Reading a nanobody interface on a DUF5071 domain protein

The target is a DUF5071 domain-containing protein from Treponema, and the sequence used here may be only one domain of it. The binder is a nanobody, a single antibody domain that usually meets its target through three loops, CDR1, CDR2 and CDR3, held on a framework. Every structure and every binding effect below is computed; nobody has made these proteins or tested them in a laboratory. Residues are numbered sequentially along each chain as shown, not by an antibody numbering scheme.

Target sequence: MSKLQDLSWDKDRKLQEEAITYFSNAENFDFNILIKNAPKKLMANLVEIIANKKVDEQYKSIDGLLYLLQDLSWPGSEKAISLLKTFPKEILLPPLENTLKEASKENDDIWLGNLKMLIKYHSFTKDDFKNIDLIQVLEKAAW

Starting nanobody sequence: EVQLVESGGGLVQAGGSLRLSCVASGIDFSNAALAWYRQPPGNERDWVATIVSTSTLYADSVKGRFTVSRDNAKNTLYLQMNSLEPEDTATYYCWDDFNEIWGQGTLVTVSS

In silico complex, binder last:
């Protein structure tokens, strides 16, 4: 039986793959808290698990995927971006607005800048946002 | 200092029930990834169950018989063990996945 720590990058590759398979088949498991709180050594495999899920299950983890955009050097951030690029605008918009509010509250200009990249990729306009003040928040972003 | 303290172990007859407790201190309990492991006599520690937020996972050998739960107000992790069998005899440990800290263990003995 695979355990959570077998997802660590420093474990034997066979143990990592067994854990990935186990968690990929786990239903209704909340990966957002894991991504936000686990050691960075688990992050790449957590994102791979999300990518192995059916698309509607992947949507449940958007908050965690957006969290990884805080620092693009973090393990799993590149694959998180790749997944987020595949999601429809309508699915992304609510968690994206919440994440923009969080990043602004924390004055995290790097996170805001990385979120802006996703906004541009999906061709969001100010008319898409319910709170127009979020566009002005993006003007503080480090680009 | 992170500390995990298990309690509730003891002797129980096959078919019986027992509830273990693990009181945590020094951690962000509500956001923790917490688990129960067990070490049968002369064997390695085996994973039993994990809880993250409200999400639970179980080893196949205990699924349907054991329930992991937690009380955030008391910083306490629980393991409800029903339909106990002699092969469930082990020292049961609480584990914090994020801090990589073990509790001291509590012995459960299931007699035939």
């Amino acid at each position: 039986m695979s355990k959570l720590q077998d997802l660590s990058w420093d474990k034997d590759r066979k143990l990592q793959e067994e854990a990935i398979t186990y968690f990929s088949n786990a239903e209704n498991f909340d990966f957002n808290i894991l991504i936000k709180n686990a050691p960075k050594k688990l992050m790449a495999n957590l994102v791979e698990i999300i990518a192995n899920k059916k698309v509607d299950e992947q949507y449940k983890s958007i908050d965690g995927l957006l969290y990884l955009l805080q620092d693009l050097s973090w393990p799993g951030s590149e694959k998180a971006i790749s997944l987020l690029k595949t999601f429809p605008k309508e699915i992304l918009l609510p968690p994206l607005e919440n994440t923009l509010k969080e990043a602004s509250k924390e004055n995290d200009d790097i996170w805001l800048g990385n979120l802006k990249m996703l906004i541009k990729y999906h061709s969001f306009t100010k008319d898409d946002f319910k709170n127009i003040d979020l566009i002005q928040v993006l003007e503080k972003a480090a680009w | 200092e992170v500390q995990l303290v298990e309690s509730g172990g003891g002797l129980v007859q096959a078919g019986g029930s027992l509830r273990l407790s693990c009181v945590a201190s020094g951690i962000d309990f509500s956001n923790a990834a917490l688990a129960w492991y067990r070490q049968p006599p002369g064997n390695e520690r085996d994973w039993v169950a994990t809880i993250v937020s409200t999400s639970t996972l179980y080893a196949d050998s205990v699924k349907g018989r054991f329930t992991v739960s937690r009380d955030n107000a008391k910083n306490t992790l629980y393991l409800q063990m029903n339909s106990l069998e002699p092969e469930d005899t082990a020292t049961y440990y609480c584990w914090d996945d994020f801090n990589e800290i073990w509790g001291q263990g509590t012995l459960v003995t299931v007699s035939s």

The site on the target combines helices with the loops beside them. In the starting model, CDR2 of the nanobody lies over target residues Tyr22, Phe23, Phe29, Ile33 and Leu34: Val52 and Leu57 pack there, while Ser55 touches Phe29 and its side chain hydrogen-bonds to the backbone of Asp30. CDR3 covers another stretch. Its Asp97 packs on target Leu4, and its backbone hydrogen-bonds to Gln5; Phe98 packs on Leu34, Asn37, Ala38 and Pro39; Glu100 forms a salt bridge with Lys41. Framework residue Trp47 adds contacts with Met1 and Tyr22. In each trial, mutations are made in the parent sequence, the best design so far, and the result is compared with it.

Trial 1 makes Asn31→Val/Ala33→Tyr/Asp97→Pro, two changes in CDR1 and one in CDR3. The triple mutant is predicted to destabilize the complex by a large margin, so the parent sequence stays. Asn31 and Ala33 make only marginal contacts in the parent, whereas Asp97 packs on target Leu4 and bonds to Gln5 through its backbone. The model finds no reliable placement for the mutant, so its new contacts cannot be read. Proline's rigid ring may suit position 97 poorly, but the trial does not separate the three changes.

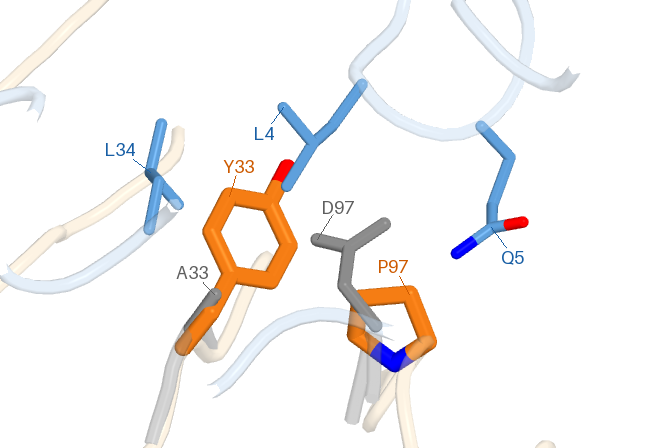
Ala33→Tyr and Asp97→Pro laid onto the earlier design's pose, with the old side chains gray, the new ones orange and target residues Leu4, Gln5 and Leu34 blue. In every panel, a dashed line is a polar contact in that particular model; the text follows the consensus of the predictions, so the two can differ.

Trial 2 makes one mutation in CDR3, Asp97→Glu. Predicted binding is about unchanged, and the parent sequence is kept. Glu97 still packs on target Leu4 and keeps its backbone bond to Gln5, while its side chain adds hydrogen bonds to Ser2 and Gln5. Elsewhere, the binder's Trp47 gains contact with Ser2 and Glu100 loses its packing on Gln5. The gains and the loss may roughly cancel.

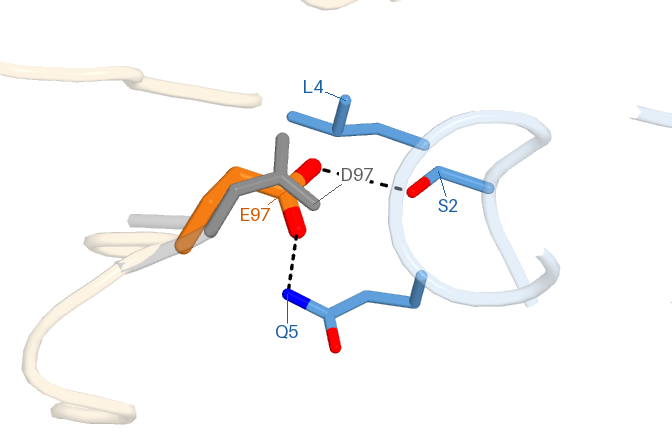
Asp97→Glu in close-up, with target residues Ser2, Leu4 and Gln5.

Trial 3 makes Leu57→Gln/Asp97→Leu/Glu100→Arg, one change in CDR2 and two in CDR3. By the model, this variant is far less likely to bind, and the parent sequence stands. Leu57 had packed on target Tyr22, Phe23 and Phe29, and Glu100 had paired with Lys41. No trustworthy pose shows what replaces these contacts. Arg100 would put a positive charge where a negative one had met Lys41, a likely source of repulsion, though the other two changes may contribute as well.

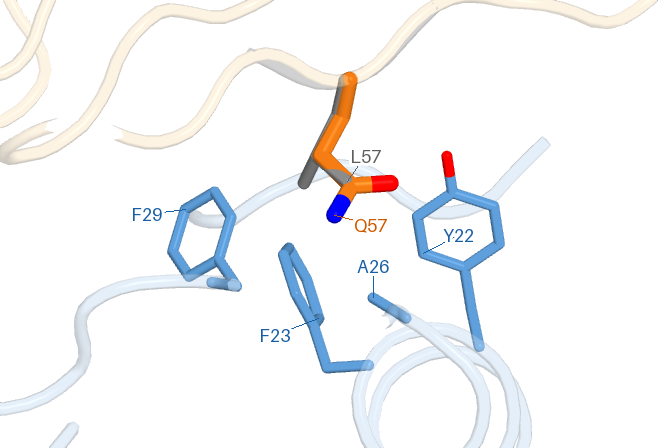
Leu57→Gln laid onto the earlier design's pose, near target residues Tyr22, Phe23, Ala26 and Phe29.

Trial 4 makes Ser55→His/Leu57→Ile/Asp97→Glu, two changes in CDR2 and one in CDR3. The combination is predicted to strengthen binding, and it becomes the new parent sequence. His55 exchanges the bond to the backbone of target Asp30 for one to Tyr22 and still packs on Phe29. Ile57 keeps Tyr22 and Phe23, gives up Phe29 and reaches Lys3. Glu97 makes the same contacts as in trial 2, where it changed little by itself, so the gain probably depends on His55, Ile57 or the combination; their shares remain unknown.

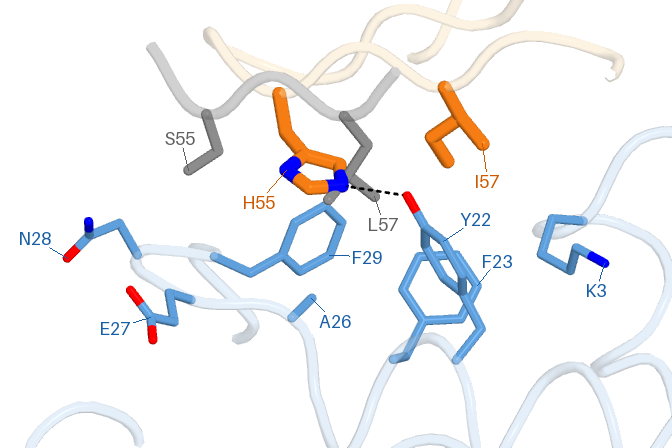
Ser55→His and Leu57→Ile, with target residues Lys3, Tyr22, Phe23, Ala26, Glu27, Asn28 and Phe29.

Trial 5 makes Thr50→Val/Val52→Leu/Phe98→Tyr, two changes in CDR2 and one in CDR3. It is predicted to weaken binding severely, and the parent sequence remains. Thr50 had little contact to lose, but Val52 had packed on target Phe29 and Leu34, and Phe98 on Leu34, Asn37 and Ala38. The mutant's own contacts are too uncertain to describe. Tyr98 would bring a polar hydroxyl to a largely nonpolar patch, which may be unfavorable, but Val50 and Leu52 are not excluded as causes.

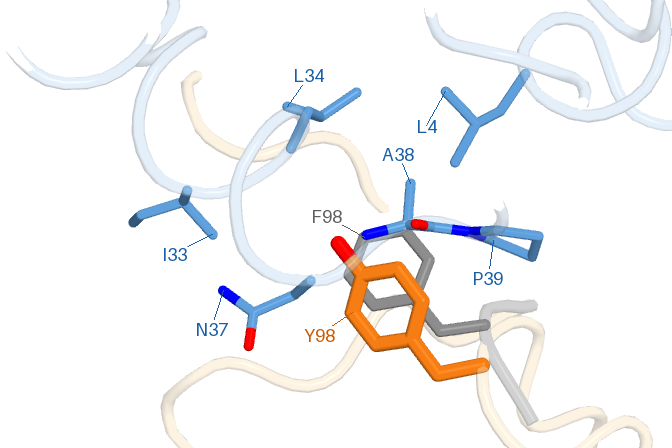
Phe98→Tyr laid onto the earlier design's pose, with target residues Leu4, Ile33, Leu34, Asn37, Ala38 and Pro39.

Trial 6 makes Ser53→Lys/His55→Asn/Phe98→Leu, again two changes in CDR2 and one in CDR3. The complex is predicted to be strongly destabilized, and the parent sequence is retained. Ser53 had only grazed target Ile33, while His55 had bonded to Tyr22 and packed on Phe29. The model gives no dependable arrangement for the replacements. Leu98 is nonpolar but lacks an aromatic ring, so it may cover the patch around Leu34 less well; the trial cannot isolate that effect.

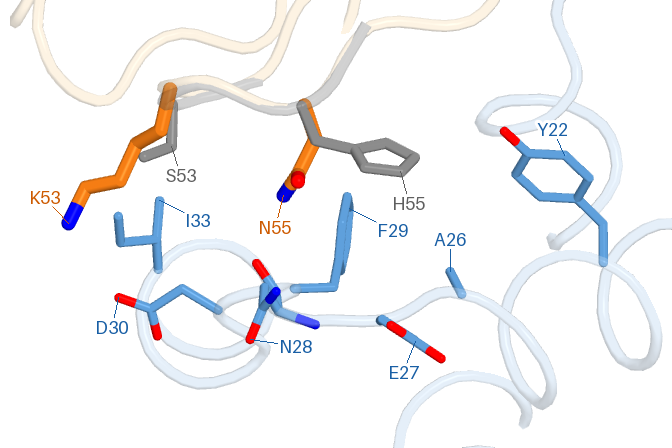
Ser53→Lys and His55→Asn laid onto the earlier design's pose, near target residues Tyr22, Ala26, Glu27, Asn28, Phe29, Asp30 and Ile33.

Trial 7 makes the single CDR1 mutation Asn31→Ile. The model predicts essentially no difference in binding, and the parent sequence is unchanged. Asn31 had lightly touched target Ile33 and Asn37; Ile31 packs more firmly on Ile33 alone. This nonpolar contact may be too small, or too near the edge, to matter much.

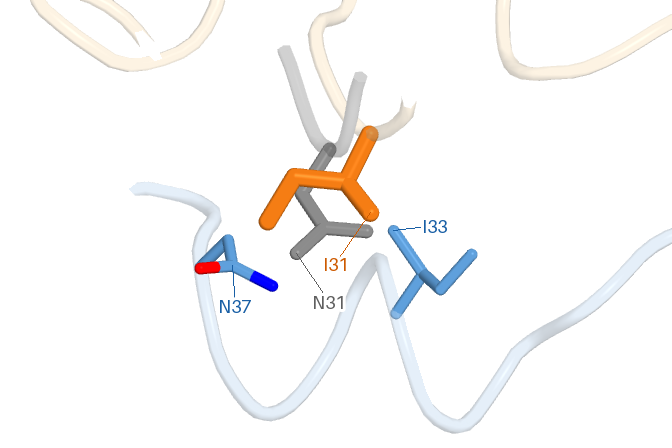
Asn31→Ile in close-up, with target residues Ile33 and Asn37.

Trial 8 makes Asn31→Arg/Val52→Ala/Glu97→Gln, one change in each CDR. This variant is far less likely to bind, by the model, and the parent sequence holds. Val52 had packed on target Phe29 and Leu34, while Glu97 had bonded to Ser2 and Gln5 and packed on Leu4. The mutant's contacts cannot be assigned with confidence. Alanine offers less surface than valine, which may cost packing at position 52, but the blame cannot be divided.

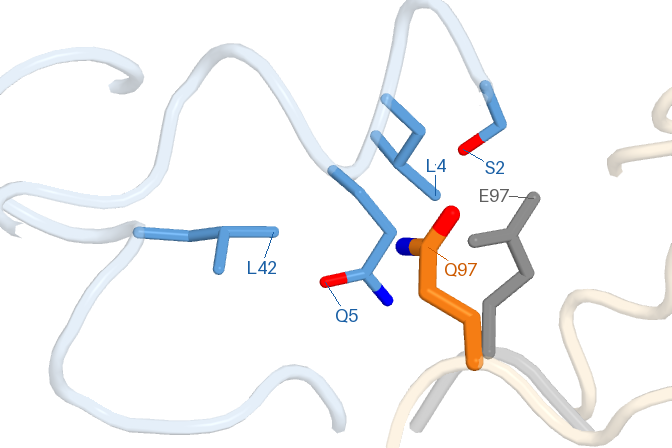
Glu97→Gln laid onto the earlier design's pose, with target residues Ser2, Leu4, Gln5 and Leu42.

Trial 9 makes His55→Gln/Ile57→Val/Glu100→Asn, two changes in CDR2 and one in CDR3. It is predicted to weaken binding plainly, so the parent sequence remains. Gln55 loses target Tyr22 but bonds to the backbones of Asn28 and Asp30 and packs on Asn28 and Phe29. Val57 keeps Lys3 and Tyr22 but loses Phe23. Asn100 has no steady contact: without a charge, it cannot keep the salt bridge to Lys41, which may be part of the cost.

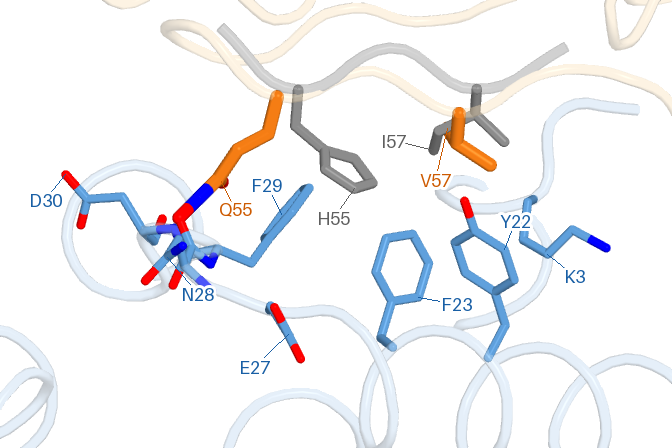
His55→Gln and Ile57→Val, with target residues Lys3, Tyr22, Phe23, Glu27, Asn28, Phe29 and Asp30.

Trial 10 makes the single CDR2 mutation Thr54→Met. It is predicted to stabilize the complex, and Met54 enters the parent sequence. Thr54 had no steady target contact; Met54 packs on target Asn28 and joins it through a backbone-to-backbone hydrogen bond. Ser53 also bonds to the Asn28 backbone, whereas Val52 loses Phe29 but gains Leu4, and Phe98 loses Leu34. Methionine's longer side chain probably helps it reach Asn28.

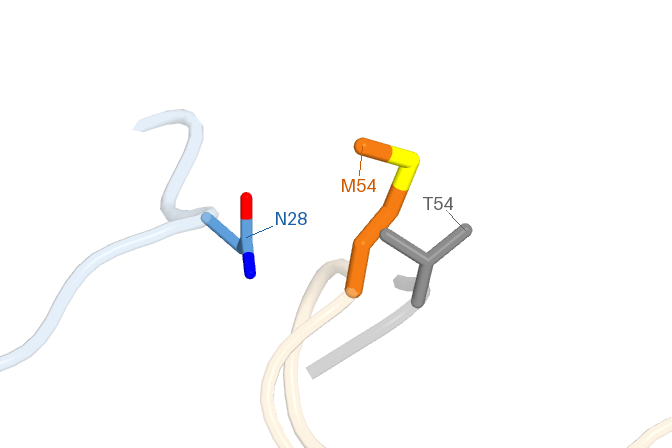
Thr54→Met in close-up, with target residue Asn28.

Trial 11 makes Asn31→Lys/Met54→Tyr/Asn99→Lys, with one change in each CDR. Predicted binding stays about level, and the parent sequence is not replaced. Lys31 packs on target Ile33 and Asn37, where Asn31 had packed on Ile33 only. Tyr54 keeps both the packing and the backbone bond to Asn28, and position 99 has no steady contact before or after. The similar contacts fit the flat result, although opposing effects could be hidden within the trio.

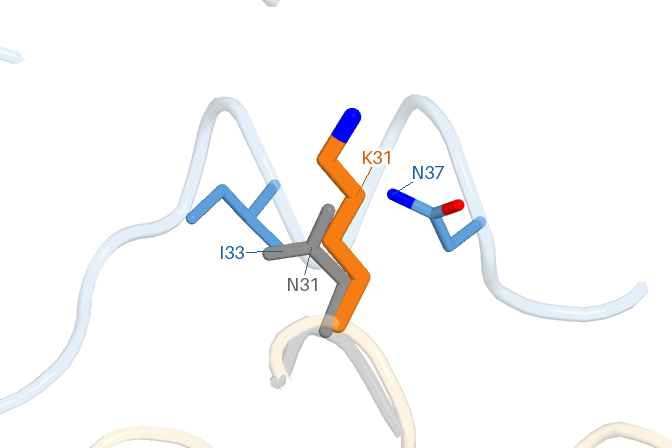
Asn31→Lys in close-up, with target residues Ile33 and Asn37.

Trial 12 makes Val52→Ala/Ser53→Thr/Ile57→Thr, all in CDR2. The trio is predicted to weaken binding by a large amount, leaving the parent sequence in place. Val52 had packed on target Leu4 and Leu34, Ser53 had packed on Phe29 and bonded to the backbones of Asn28 and Asp30, and Ile57 had packed on Tyr22 and Phe23. What the mutant does instead is unresolved. Thr57 is more polar than isoleucine and may suit the aromatic pair less, but all three positions are under suspicion.

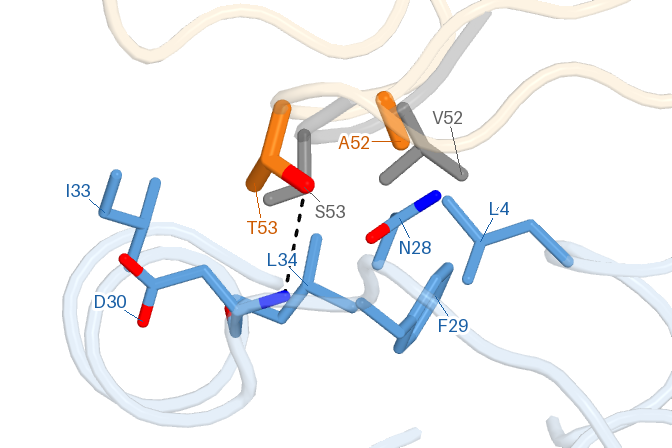
Val52→Ala and Ser53→Thr laid near target residues Leu4, Asn28, Phe29, Asp30, Ile33 and Leu34.

Trial 13 makes Asn31→Lys/Ala32→Ser/Asn99→Lys, two changes in CDR1 and one in CDR3. By the model, this version is more likely to bind, and it becomes the parent sequence. Lys31 packs on target Asn37 rather than Ile33, while positions 32 and 99 have no steady contact before or after. Phe98 regains Leu34, but Tyr37, Val52 and Ser53 each lose a contact. These changes do not clearly explain the gain, and no single mutation can be credited.

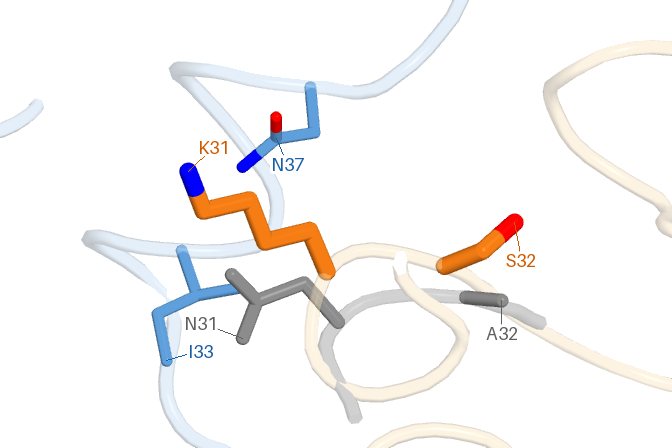
Asn31→Lys and Ala32→Ser, with target residues Ile33 and Asn37.

Trial 14 makes Thr50→Leu/Met54→Asn/His55→Met, all in CDR2. It is predicted to destabilize the complex greatly, and the parent sequence stays. His55 had bonded to target Tyr22 and the backbone of Glu27 while packing on Tyr22, Ala26 and Phe29. Met55 packs on Phe23 and Phe29 only, and Asn54 loses the backbone bond to Asn28. Methionine's nonpolar side chain cannot replace histidine's hydrogen bonds, a probable part of the loss.

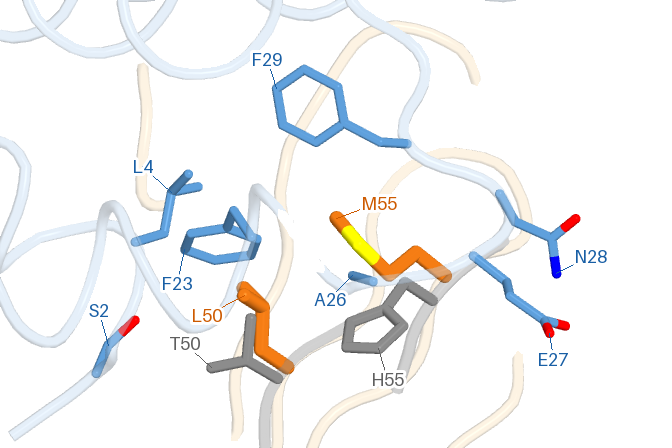
Thr50→Leu and His55→Met, with target residues Ser2, Leu4, Phe23, Ala26, Glu27, Asn28 and Phe29.

Trial 15 makes Ala33→Leu/Met54→Tyr/Glu100→Asp, one change in each CDR. Binding is predicted to weaken sharply, and the parent sequence is kept. Ala33 had barely met target Leu4, Met54 had bonded to the Asn28 backbone, and Glu100 had paired with Lys41. The new pose is too uncertain to interpret. Aspartate keeps the negative charge but is shorter, so it may reach Lys41 less well; Leu33 could equally be at fault.

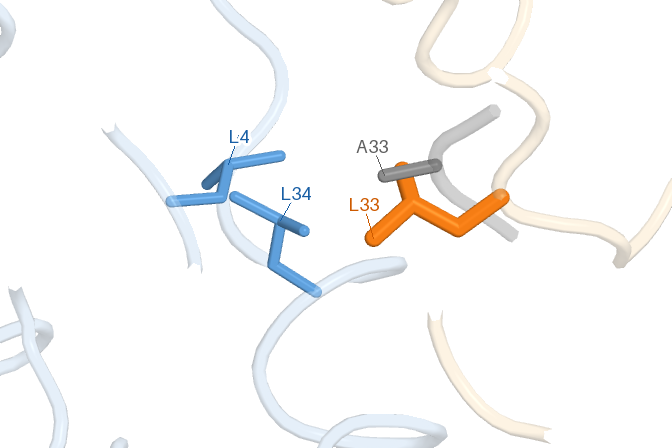
Ala33→Leu laid near target residues Leu4 and Leu34.

Trial 16 makes one CDR2 mutation, Ile57→Phe. This change alone is predicted to destabilize the complex strongly, and the parent sequence remains. Phe57 still packs on target Tyr22 and Phe23 and even adds Phe29. Around it, however, Val52 loses Leu34, and Ser53 loses both Phe29 and its bond to the Asp30 backbone. The larger ring probably crowds its neighbors.

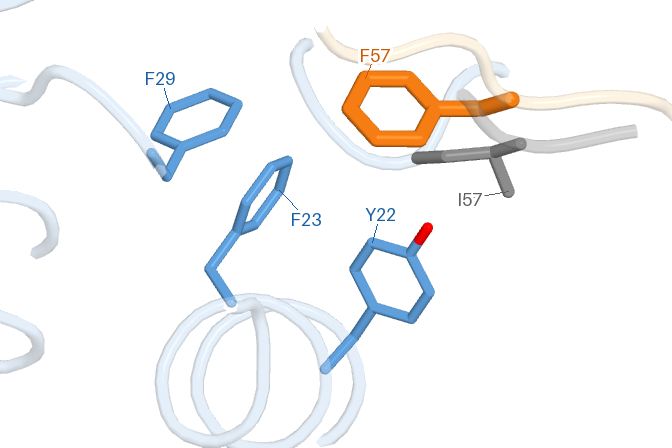
Ile57→Phe in close-up, with target residues Tyr22, Phe23 and Phe29.

Trial 17 makes Lys31→Ala/Val52→Ala/Ile57→Tyr, one change in CDR1 and two in CDR2. The model finds it far less likely to bind, and the parent sequence is unchanged. Tyr57 gains contacts with target Ser2, Lys3 and Leu4 while keeping Tyr22 and Phe23. Ala52, by contrast, loses Leu34 and only skims Phe29, and Ala31 has just a light touch on Ile33 and Asn37. The smaller side chains may cost more packing than Tyr57 returns.

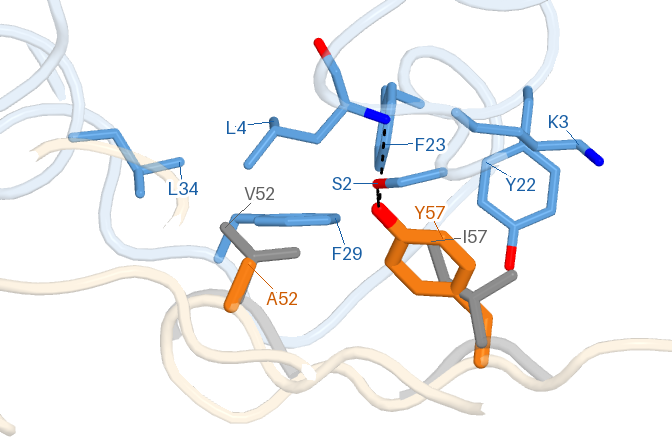
Val52→Ala and Ile57→Tyr, with target residues Ser2, Lys3, Leu4, Tyr22, Phe23, Phe29 and Leu34.

Trial 18 makes the single CDR3 mutation Phe98→Gln. It is predicted to weaken binding drastically, and the parent sequence stands. Phe98 had packed on target Leu34, Asn37, Ala38, Pro39 and Leu42; no settled pose shows what Gln98 does there. A polar side chain is probably a poor substitute for an aromatic one on this mostly nonpolar surface.

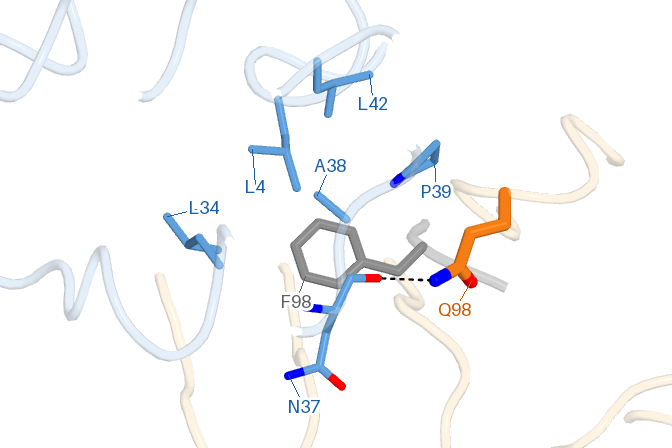
Phe98→Gln laid onto the earlier design's pose, with target residues Leu4, Leu34, Asn37, Ala38, Pro39 and Leu42.

The best design overall is therefore the parent sequence set in trial 13. It carries Asn31→Lys/Ala32→Ser/Thr54→Met/Ser55→His/Leu57→Ile/Asp97→Glu/Asn99→Lys and is predicted to bind far better than the starting nanobody.

Final nanobody sequence: EVQLVESGGGLVQAGGSLRLSCVASGIDFSKSALAWYRQPPGNERDWVATIVSMHTIYADSVKGRFTVSRDNAKNTLYLQMNSLEPEDTATYYCWDEFKEIWGQGTLVTVSS

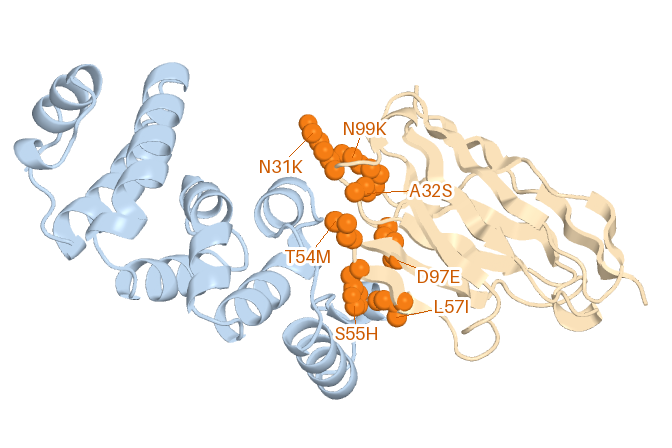
The whole final complex, with the target pale blue, the binder pale orange and the side chains that differ from the start shown as orange spheres.

What this target wants from a binder, as far as the predictions go, is a snug nonpolar core with a few well-placed polar contacts. The clearest evidence comes from single mutations. At binder position 98, they favor phenylalanine over glutamine against target Leu34, Ala38, Pro39 and Leu42; tyrosine and leucine also appear only in much weaker variants, though alongside other changes. At position 57, they favor isoleucine over the bulkier phenylalanine beside Tyr22 and Phe23. Valine, threonine, glutamine and tyrosine there all belong to weaker combinations, so a mid-sized, branched nonpolar side chain is the safer choice.

Met54 is favored over threonine near target Asn28, while tyrosine gives mixed results in combinations. Other lessons are less certain. Position 55 seems to suit histidine, which can both pack and hydrogen-bond; asparagine, glutamine and methionine all occur in weaker groups. Val52 and Ser53 are best left alone, since every group that alters either is predicted to be much weaker. Glu100 is worth keeping opposite Lys41, as arginine, asparagine and aspartate each accompany a loss. At position 97, aspartate and glutamate perform about equally, while proline, leucine and glutamine come with large losses. Position 31 is more tolerant: isoleucine alone is neutral, and lysine appears in both a neutral and an improved group. The main things to avoid are polar replacements in the nonpolar core, oversized side chains at position 57 and loss of the negative charge facing Lys41.